# Reading an interface: a nanobody on a GNAT-family acetyltransferase

The surface at issue here is a patch where a helix, a strand and two loops of the target come together. It offers a nanobody varied chemistry: greasy valines and alanines, several glutamates, an arginine, and a loop of small residues with exposed backbone. The target is a GNAT family N-acetyltransferase from Planctomycetia, possibly one domain of a longer protein. Enzymes of this family typically move an acetyl group from acetyl-CoA onto another molecule.

A structure prediction model supplied both the poses and the verdicts below; nothing was measured in the lab.

Target sequence: MNIPTTVNSLNDEPFAVVEQFSEVQIVQLHELVQQQWWGGKRTLEQVRIMAANSSLTIGLADAASGRLIGFCRALTDFIFRATIYDVMVDRAYQGQGLGGKLLDTLCNHPRMQEVSQIYLACEPRLFPFYERWGFKVYEARTEWMVKVQREEL

Starting nanobody: QVQLVESGGGSVQAGGSLRLSCAASGVTIRNYDLGWFRQAPGKQREFVAAITKADGRTYYADSVKGRFTITRDNAKNTMYLQMDSLKPEDTAVYYCNAERFVGRYSGERYWGQGTQVTVSS

Predicted starting complex, target first:
């Protein structure tokens, strides 16, 4: 699974896009997940399984070091529906437009161009951010139902 | 042409120490992220430790933190894993790994053939 990111892209961007991850980058992805309020209990192995089984994964790596400092993923059939999860930028790298670079890369990905609808869930404070990519709060006739299989203790 | 060769494995009693080496040829390890992984019989290969090429930052699995230390010697083109306070659950074949970026969708990845570590109670 793990693919190192090129340090020398054909442009002079300080960050390189990766779509597969080296073993070091999987560890770094786990660290990014641990920074999130929802991710503290996820193990390295769970993160590895998540990455391997996501339909698309997009990472941002520091071009000089290869350190993974940004991530997002989609689950999709590539035709009707996609859902975006886990849009993350390392705290030390926030404020540089990298969340936008992740979304640009994912939404403009060639394999995503046939998808009819793209969904995500986010805190209301992030609505202005995602609206820049055309997301709107969506009120449909259908409702989400959940089956909880694992209780948190 | 690229080879990673582990050595330093063996049998030791619980509480003992071993030092594994990974000698590289055909590549210059200074340009690679380096790691150690292990696989016990019947289990999947699991991450043990890594050291980055750029800033030398180290990473450890929770099960080995404080007991294992990864280092690299670029002059000898060799990396090491110092294993202290060994436990029976550390028994496994240990593999070294070297990786670097080569493109958005691809990269260089090399694995050694492994060295056995056996820790007796």
């Amino acid at each position: 699974m793990n693919i190192p990111t090129t340090v020398n892209s054909l442009n002079d961007e300080p960050f390189a896009v990766v779509e597969q991850f080296s073993e070091v980058q999987i560890v770094q992805l786990h660290e990014l997940v641990q920074q999130q309020w929802w991710g503290g209990k996820r193990t390295l192995e769970q993160v590895r399984i998540m990455a391997a089984n996501s339909s698309l994964t997009i990472g941002l790596a520091d071009a000089a070091s290869g350190r993974l400092i940004g991530f997002c993923r989609a689950l999709t059939d590539f035709i009707f529906r996609a859902t975006i999860y886990d849009v993350m930028v390392d705290r030390a790298y926030q404020g540089q437009g990298l969340g936008g670079k992740l979304l640009d890369t994912l939404c403009n990905h060639p394999r995503m161009q046939e998808v009819s609808q793209i969904y995500l869930a986010c805190e209301p404070r992030l609505f202005p951010f995602y609206e820049r990519w055309g997301f709107k709060v969506y009120e449909a006739r259908t409702e989400w139902m959940v089956k909880v299989q694992r209780e948190e203790l | 042409q690229v080879q990673l060769v582990e050595s330093g494995g063996g049998s030791v009693q619980a509480g003992g120490s071993l030092r594994l080496s990974c000698a590289a040829s055909g590549v210059t390890i200074r340009n690679y992220d380096l790691g150690w992984f292990r696989q016990a019989p019947g289990k999947q290969r699991e991450f043990v430790a890594a050291i980055t090429k750029a800033d030398g930052r180290t990473y450890y699995a929770d099960s080995v933190k404080g007991r294992f230390t990864i280092t690299r010697d670029n002059a000898k083109n060799t990396m090491y894993l110092q294993m202290d306070s060994l436990k029976p659950e550390d028994t496994a074949v240990y593999y070294c790994n070297a990786e670097r970026f080569v493109g958005r969708y691809s990269g260089e990845r090399y694995w050694g053939q492994g060295t056995q570590v056996t820790v007796s109670s």

Residues are numbered sequentially along each chain, not by an antibody scheme. On the target, the patch comprises the strand around Val17, the loop from Glu19 to Ser22, the helix from Glu23 to Glu31, and the loop from Ala63 to Arg67. The starting nanobody met it with all three CDRs and two framework phenylalanines, Phe37 and Phe47. Each round below changed the running best, which at first was this starting design.

## The CDR3 arm, from Glu99 to Ser106

Round 1 made two neighboring substitutions in CDR3, Gly103 to Ser and Arg104 to Val. Per the run, the pair appears to compromise binding, by a large predicted margin, so the running best stayed as it was. Before the change, the binder's Arg104 lay against the target's Val17 and Glu19, forming a salt bridge and a backbone-to-backbone hydrogen bond with Glu19. Gly103 only grazed the target's Thr5 and Thr6. Afterward, the model could not place the binder with confidence. Valine has no charge to offer Glu19, which probably matters, but the two changes came together and the blame cannot be divided.

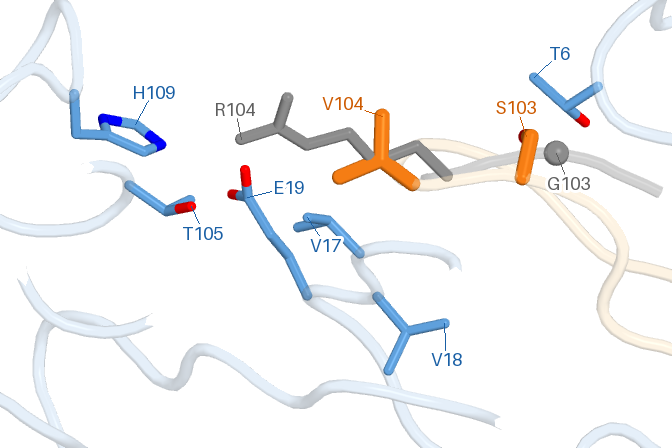
Gly103 to Ser and Arg104 to Val, with the old side chains in gray, the new ones in orange, and target residues including Val17 and Glu19 in blue. The close-ups each come from a single predicted structure, whose polar contacts are dashed; some don't hold up in repeat predictions, and the text doesn't count them.

Round 2 combined a CDR2 substitution, Tyr59 to Phe, with another at the same arginine, Arg104 to Pro. In this variant, the bond with the target is predicted to be much weaker than in the running best, which was kept. The binder's Tyr59 had rested on the target's Val27, Gln28 and Glu31 and hydrogen-bonded to Gln28. Phenylalanine keeps the ring but loses the hydroxyl, while proline, like valine, cannot form a salt bridge with Glu19. Either loss could contribute; with no reliable pose, the contacts cannot say which dominated.

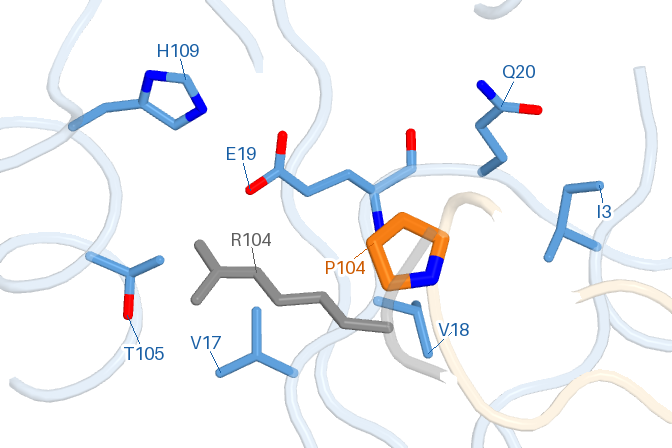
Arg104 to Pro, laid onto the earlier design's pose, near the target's Val17, Val18 and Glu19.

Round 3 stayed in CDR3 with Glu99 to Thr and Ser106 to Asn. The pair is likely a setback, and a large one by the prediction; the running best did not change. Glu99 had packed against the target's Ser22 and Glu23, its side chain hydrogen-bonding to the backbone of Glu23. It also sat near Glu23's own negative charge, so a neutral replacement might have looked attractive. Threonine is shorter, however, and may not have reached the same partner. Ser106 had no lasting contact with the target, but asparagine's effect there was never separated out.

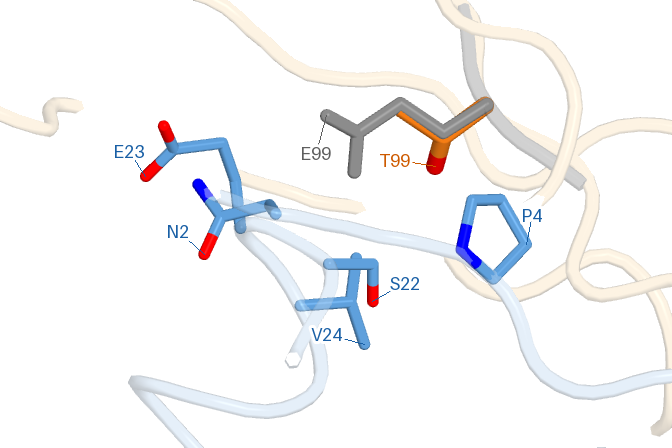
Glu99 to Thr, laid onto the earlier design's pose, near the target's Ser22, Glu23 and Val24.

Round 4 made a single CDR3 substitution, Val102 to Leu. Per the run, it appears to be neutral: predicted binding was about the same, and the change was not carried forward. Val102 had made only a glancing contact with the target's Thr6, and Leu102 made no steady one. The neighboring Phe101 gained packing against the target's Ala16 and Val18, without a matching predicted benefit. Exchanging one greasy side chain for a similar one probably matters little where the target is hardly touched.

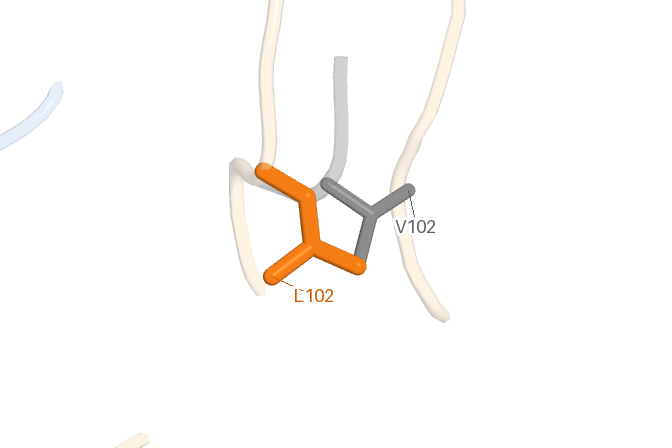
Val102 to Leu, with no target residue close enough to be drawn.

## CDR1 and CDR2, facing the helix and the Ser65 loop

Round 5 joined Asp33 to Phe in CDR1 with Arg57 to Glu in CDR2. In this variant, the bond with the target is predicted to be far weaker than in the running best, which remained in place. Asp33 had packed against the target's Val24, and Arg57 had sat close to the target's Arg67, a pairing of like charges. On paper, a glutamate at 57 should ease that repulsion, yet no trustworthy pose emerged. The much bulkier Phe33 may have been hard to fit, but the pair leaves each change's share unknown.

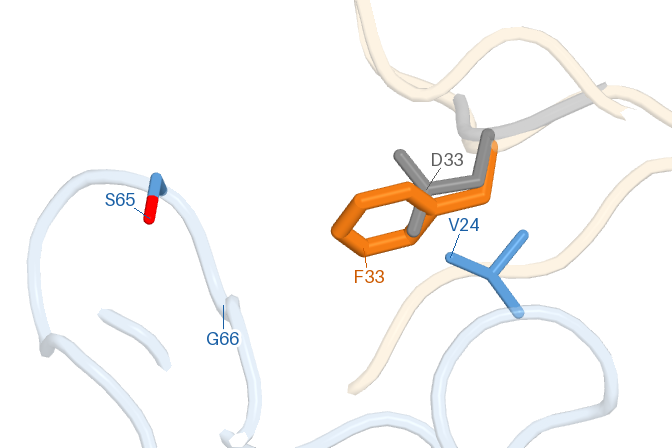
Asp33 to Phe, laid onto the earlier design's pose, near the target's Val24, Ser65 and Gly66.

Round 6 tried Lys53 to Tyr in CDR2. It is likely an improvement, a plain one by the prediction, and it became the new running best. The lysine side chain had hydrogen-bonded to the backbone of the target's Ser65. The tyrosine side chain instead hydrogen-bonded to the backbone of Ala64 while packing against Ser65. A broad aromatic ring that also carries a hydroxyl plausibly suits a loop of small residues with accessible backbone. The whole pose shifted too, so these local contacts may not be the full explanation.

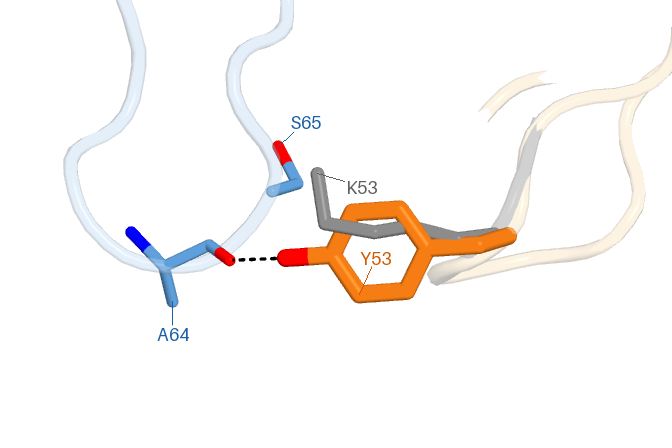
Lys53 to Tyr, near the target's Ala64 and Ser65.

Round 7 returned to position 57 alone, with Arg57 to Asn. Per the run, this appears to compromise binding, a plain predicted loss, and Arg57 was retained. In the running best, Arg57 formed a salt bridge with the target's Glu31 while still sitting near Arg67. Asn57 merely brushed Arg67. New hydrogen bonds appeared elsewhere, from Tyr53 to the backbone of Ser65 and from the backbones of Phe101 and Arg104 to Gln25 and Val17, but they did not make up the difference. The simplest inference is that neutral asparagine could not replace the charge pairing with Glu31.

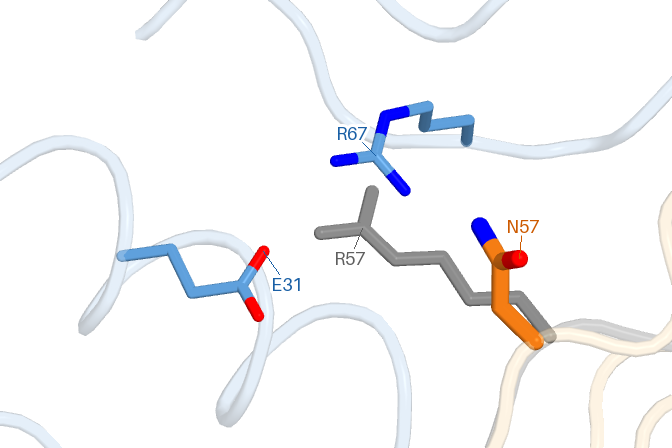
Arg57 to Asn, near the target's Glu31 and Arg67.

Round 8 paired Asp33 to Phe with Ala54 to Gln, a CDR2 position. In this variant, the bond with the target is predicted to be much weaker than in the running best, which again stood. Ala54 had packed against the target's Ser65, and Asp33 against Val24. Both replacements are larger, so crowding is a reasonable suspicion, but the model gave no dependable arrangement in which to check it. Glutamine at 54 cannot be judged apart from Phe33.

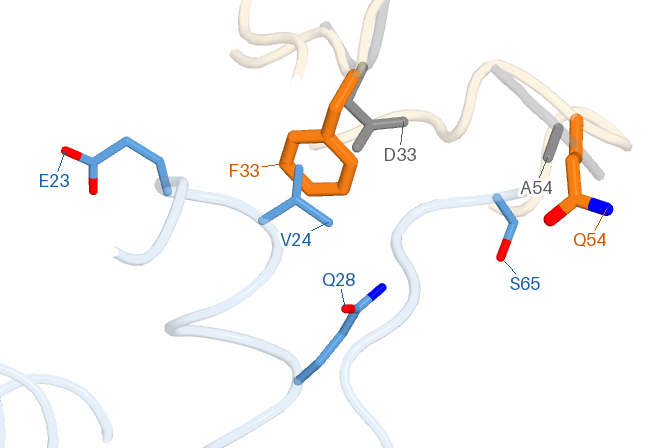
Ala54 to Gln and Asp33 to Phe, laid onto the earlier design's pose, near the target's Val24, Gln28 and Ser65.

## Tyr105 and Arg104, beside Glu19

Round 9 changed one CDR3 residue, Tyr105 to Asp. It is likely a setback, of plain size by the prediction, and the tyrosine stayed. Tyr105 had packed against the target's Glu19; Asp105 kept no steady contact. Aspartate is small and negatively charged, so repulsion from Glu19 is a likely contributor.

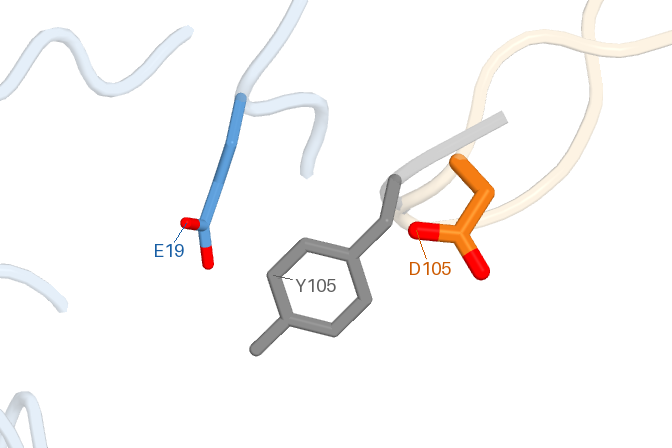
Tyr105 to Asp, near the target's Glu19.

Round 10 coupled a gentler change at that position, Tyr105 to Phe, with Asp33 to Phe. Per the run, the pair appears to compromise binding severely, and the running best was unchanged. Phenylalanine preserves the aromatic ring that had packed on the target's Glu19, losing only the hydroxyl. At position 33, the contact with Val24 was again at stake, and again no clear pose resulted. Phe33 may be the heavier burden because of its bulk, but this pair does not prove it.

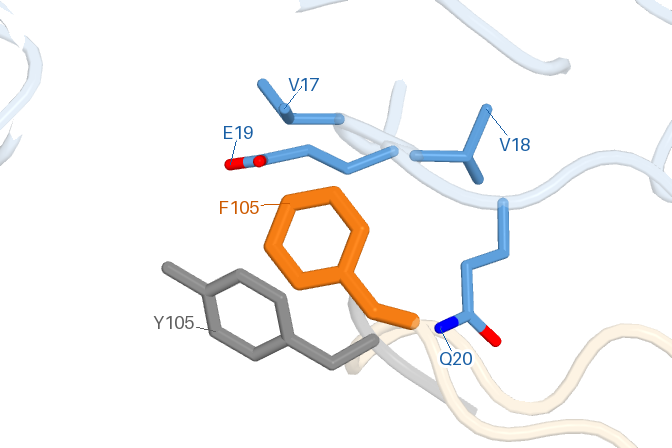
Tyr105 to Phe, laid onto the earlier design's pose, near the target's Val17, Val18 and Glu19.

Round 11 tested Arg104 to Val with nothing else altered. In this variant, the bond with the target is predicted to be far weaker than in the running best, which kept its arginine. This isolates what Round 1 could not: losing Arg104 is enough, by itself, to cause a large predicted drop. The arginine's salt bridge and backbone hydrogen bond with the target's Glu19, and its packing on Val17, no longer appeared in any confident pose. The missing positive charge is the most natural explanation.

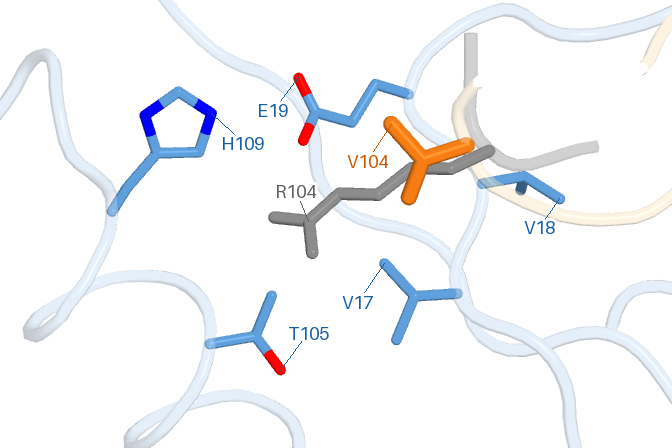
Arg104 to Val, near the target's Val17, Val18 and Glu19.

Round 12 combined Thr52 to Leu in CDR2 with Arg104 to Ile. The pair is likely a setback, once more a large one in the prediction, and neither change was kept. Thr52 had only skimmed the target's Val24 and Gln28, whereas Arg104 held its full set of contacts with Val17 and Glu19. Isoleucine is as uncharged as valine, so its loss of the Glu19 pairing could account for the result. Leu52's own effect remains unknown.

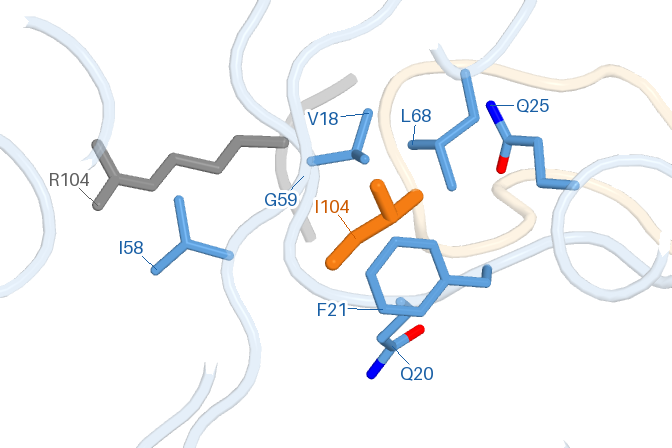
Arg104 to Ile, laid onto the earlier design's pose, near the target's Val18, Gln20 and Phe21.

## Position 53, and both flanks of CDR3

Round 13 revisited CDR2 with Tyr53 to Arg. Per the run, it appears to compromise binding by a large predicted margin, so Tyr53 was kept. Arg53 still packed against the target's Ser65 and hydrogen-bonded to that residue's backbone, in place of the tyrosine's bond to the backbone of Ala64. Meanwhile, the binder's Arg104 lost its backbone hydrogen bond with Glu19. Another positive charge near the target's Arg67 may be unwelcome, though the surviving local contacts do not fully explain so large a drop.

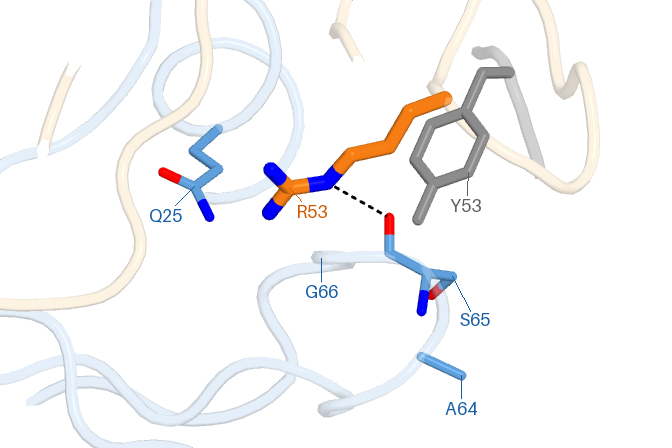
Tyr53 to Arg, near the target's Ala64, Ser65 and Gly66.

Round 14 made two distant substitutions, Arg30 to Ser in CDR1 and Gly107 to Ile in CDR3. In this variant, the bond with the target is predicted to be stronger than in the running best, by a plain margin, and both changes were carried forward. Position 30 had no steady target contact before or after. Gly107 had none either, but Ile107 packed against the target's Gln20, Phe21 and Ser22. A greasy side chain where glycine had none plausibly helps beside Phe21. The contacts therefore point toward position 107, although the two changes were not tested separately.

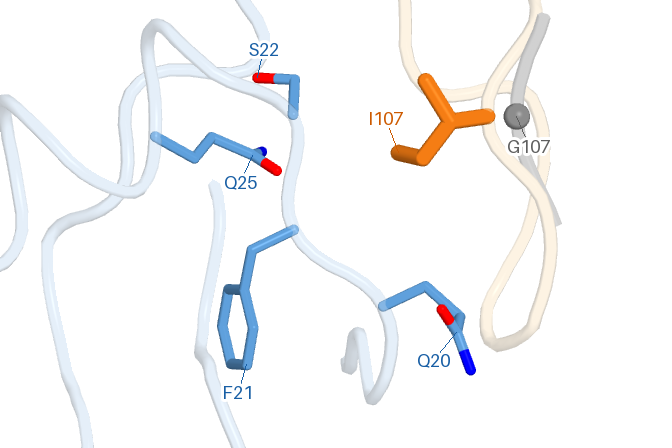
Gly107 to Ile, near the target's Gln20, Phe21 and Ser22.

Round 15 altered two CDR3 residues, Phe101 to Tyr and Tyr105 to Gln. The pair is likely a setback, a large one by the prediction, and the running best stood. Phe101 had been packed among the target's Ala16, Val18, Ala61 and Gly66. Tyr101 moved to Val7, Val18, Gln20 and Gln25, adding hydrogen bonds to Gln25 and to the backbone of Gln20. Gln105 still packed on Glu19 and gained a hydrogen bond to it. But the pose shifted: the binder's Tyr53 left Ser65 for Thr6, and Arg57 lost its salt bridge with Glu31. The added hydroxyl may have suited Phe101's greasy surroundings poorly, though the pair cannot settle that.

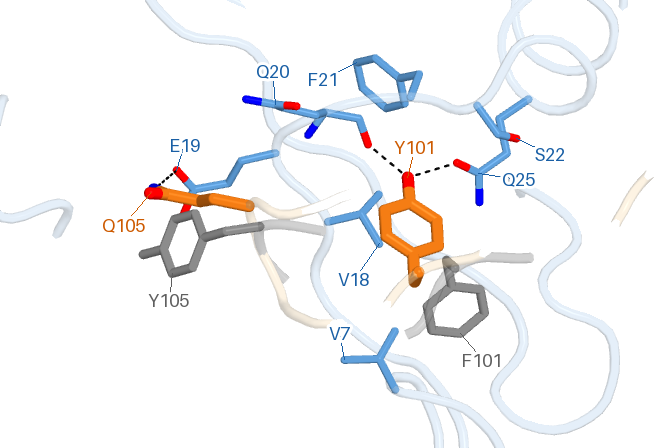
Phe101 to Tyr and Tyr105 to Gln, near the target's Val18, Glu19, Gln20 and Gln25.

## The finished interface

The overall best was the design from Round 14, which carries Ser30, Tyr53 and Ile107. It is predicted to bind far better than the starting nanobody, with moderate confidence in the modelled interface. Whether it binds in reality is unknown.

Final nanobody: QVQLVESGGGSVQAGGSLRLSCAASGVTISNYDLGWFRQAPGKQREFVAAITYADGRTYYADSVKGRFTITRDNAKNTMYLQMDSLKPEDTAVYYCNAERFVGRYSIERYWGQGTQVTVSS

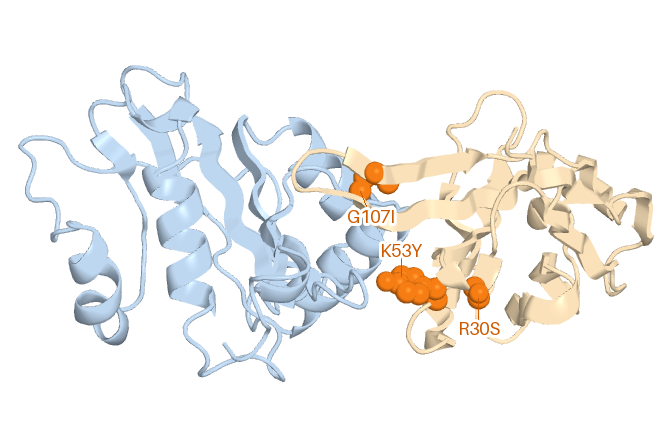
The whole final complex, with the target in pale blue, the binder in pale orange, and the side chains that differ from the start as orange spheres.

## What this target wants from a binder

The clearest preference is a positive charge opposite the target's Glu19. The predictions favor arginine at binder position 104: valine alone brought a large loss, and the proline and isoleucine pairs agree. Arginine is also favored at 57, where it can pair with Glu31; asparagine was worse, and glutamate failed only in company with Phe33.

At 53, facing the small-residue loop around Ser65, the predictions favor tyrosine over both lysine and arginine. At 105, they favor tyrosine over aspartate beside Glu19, while phenylalanine and glutamine were tried only in pairs. Isoleucine at 107 looks useful against Phe21, with the caution that it arrived alongside Ser30.

Other advice is more tentative. Keeping Asp33 seems prudent, since all three pairs containing Phe33 fared far worse, but that change was never tested alone. The same caution supports keeping Glu99, Phe101, Tyr59 and Ala54. Position 102 appears tolerant of a similar greasy residue, and the framework phenylalanines were never varied.

What to avoid, then, is removing the charge at 104 or 57, placing a negative charge at 105, or adding a positive one at 53. Nor should contacts simply be counted: Rounds 7 and 15 both gained hydrogen bonds and were still predicted to bind less well.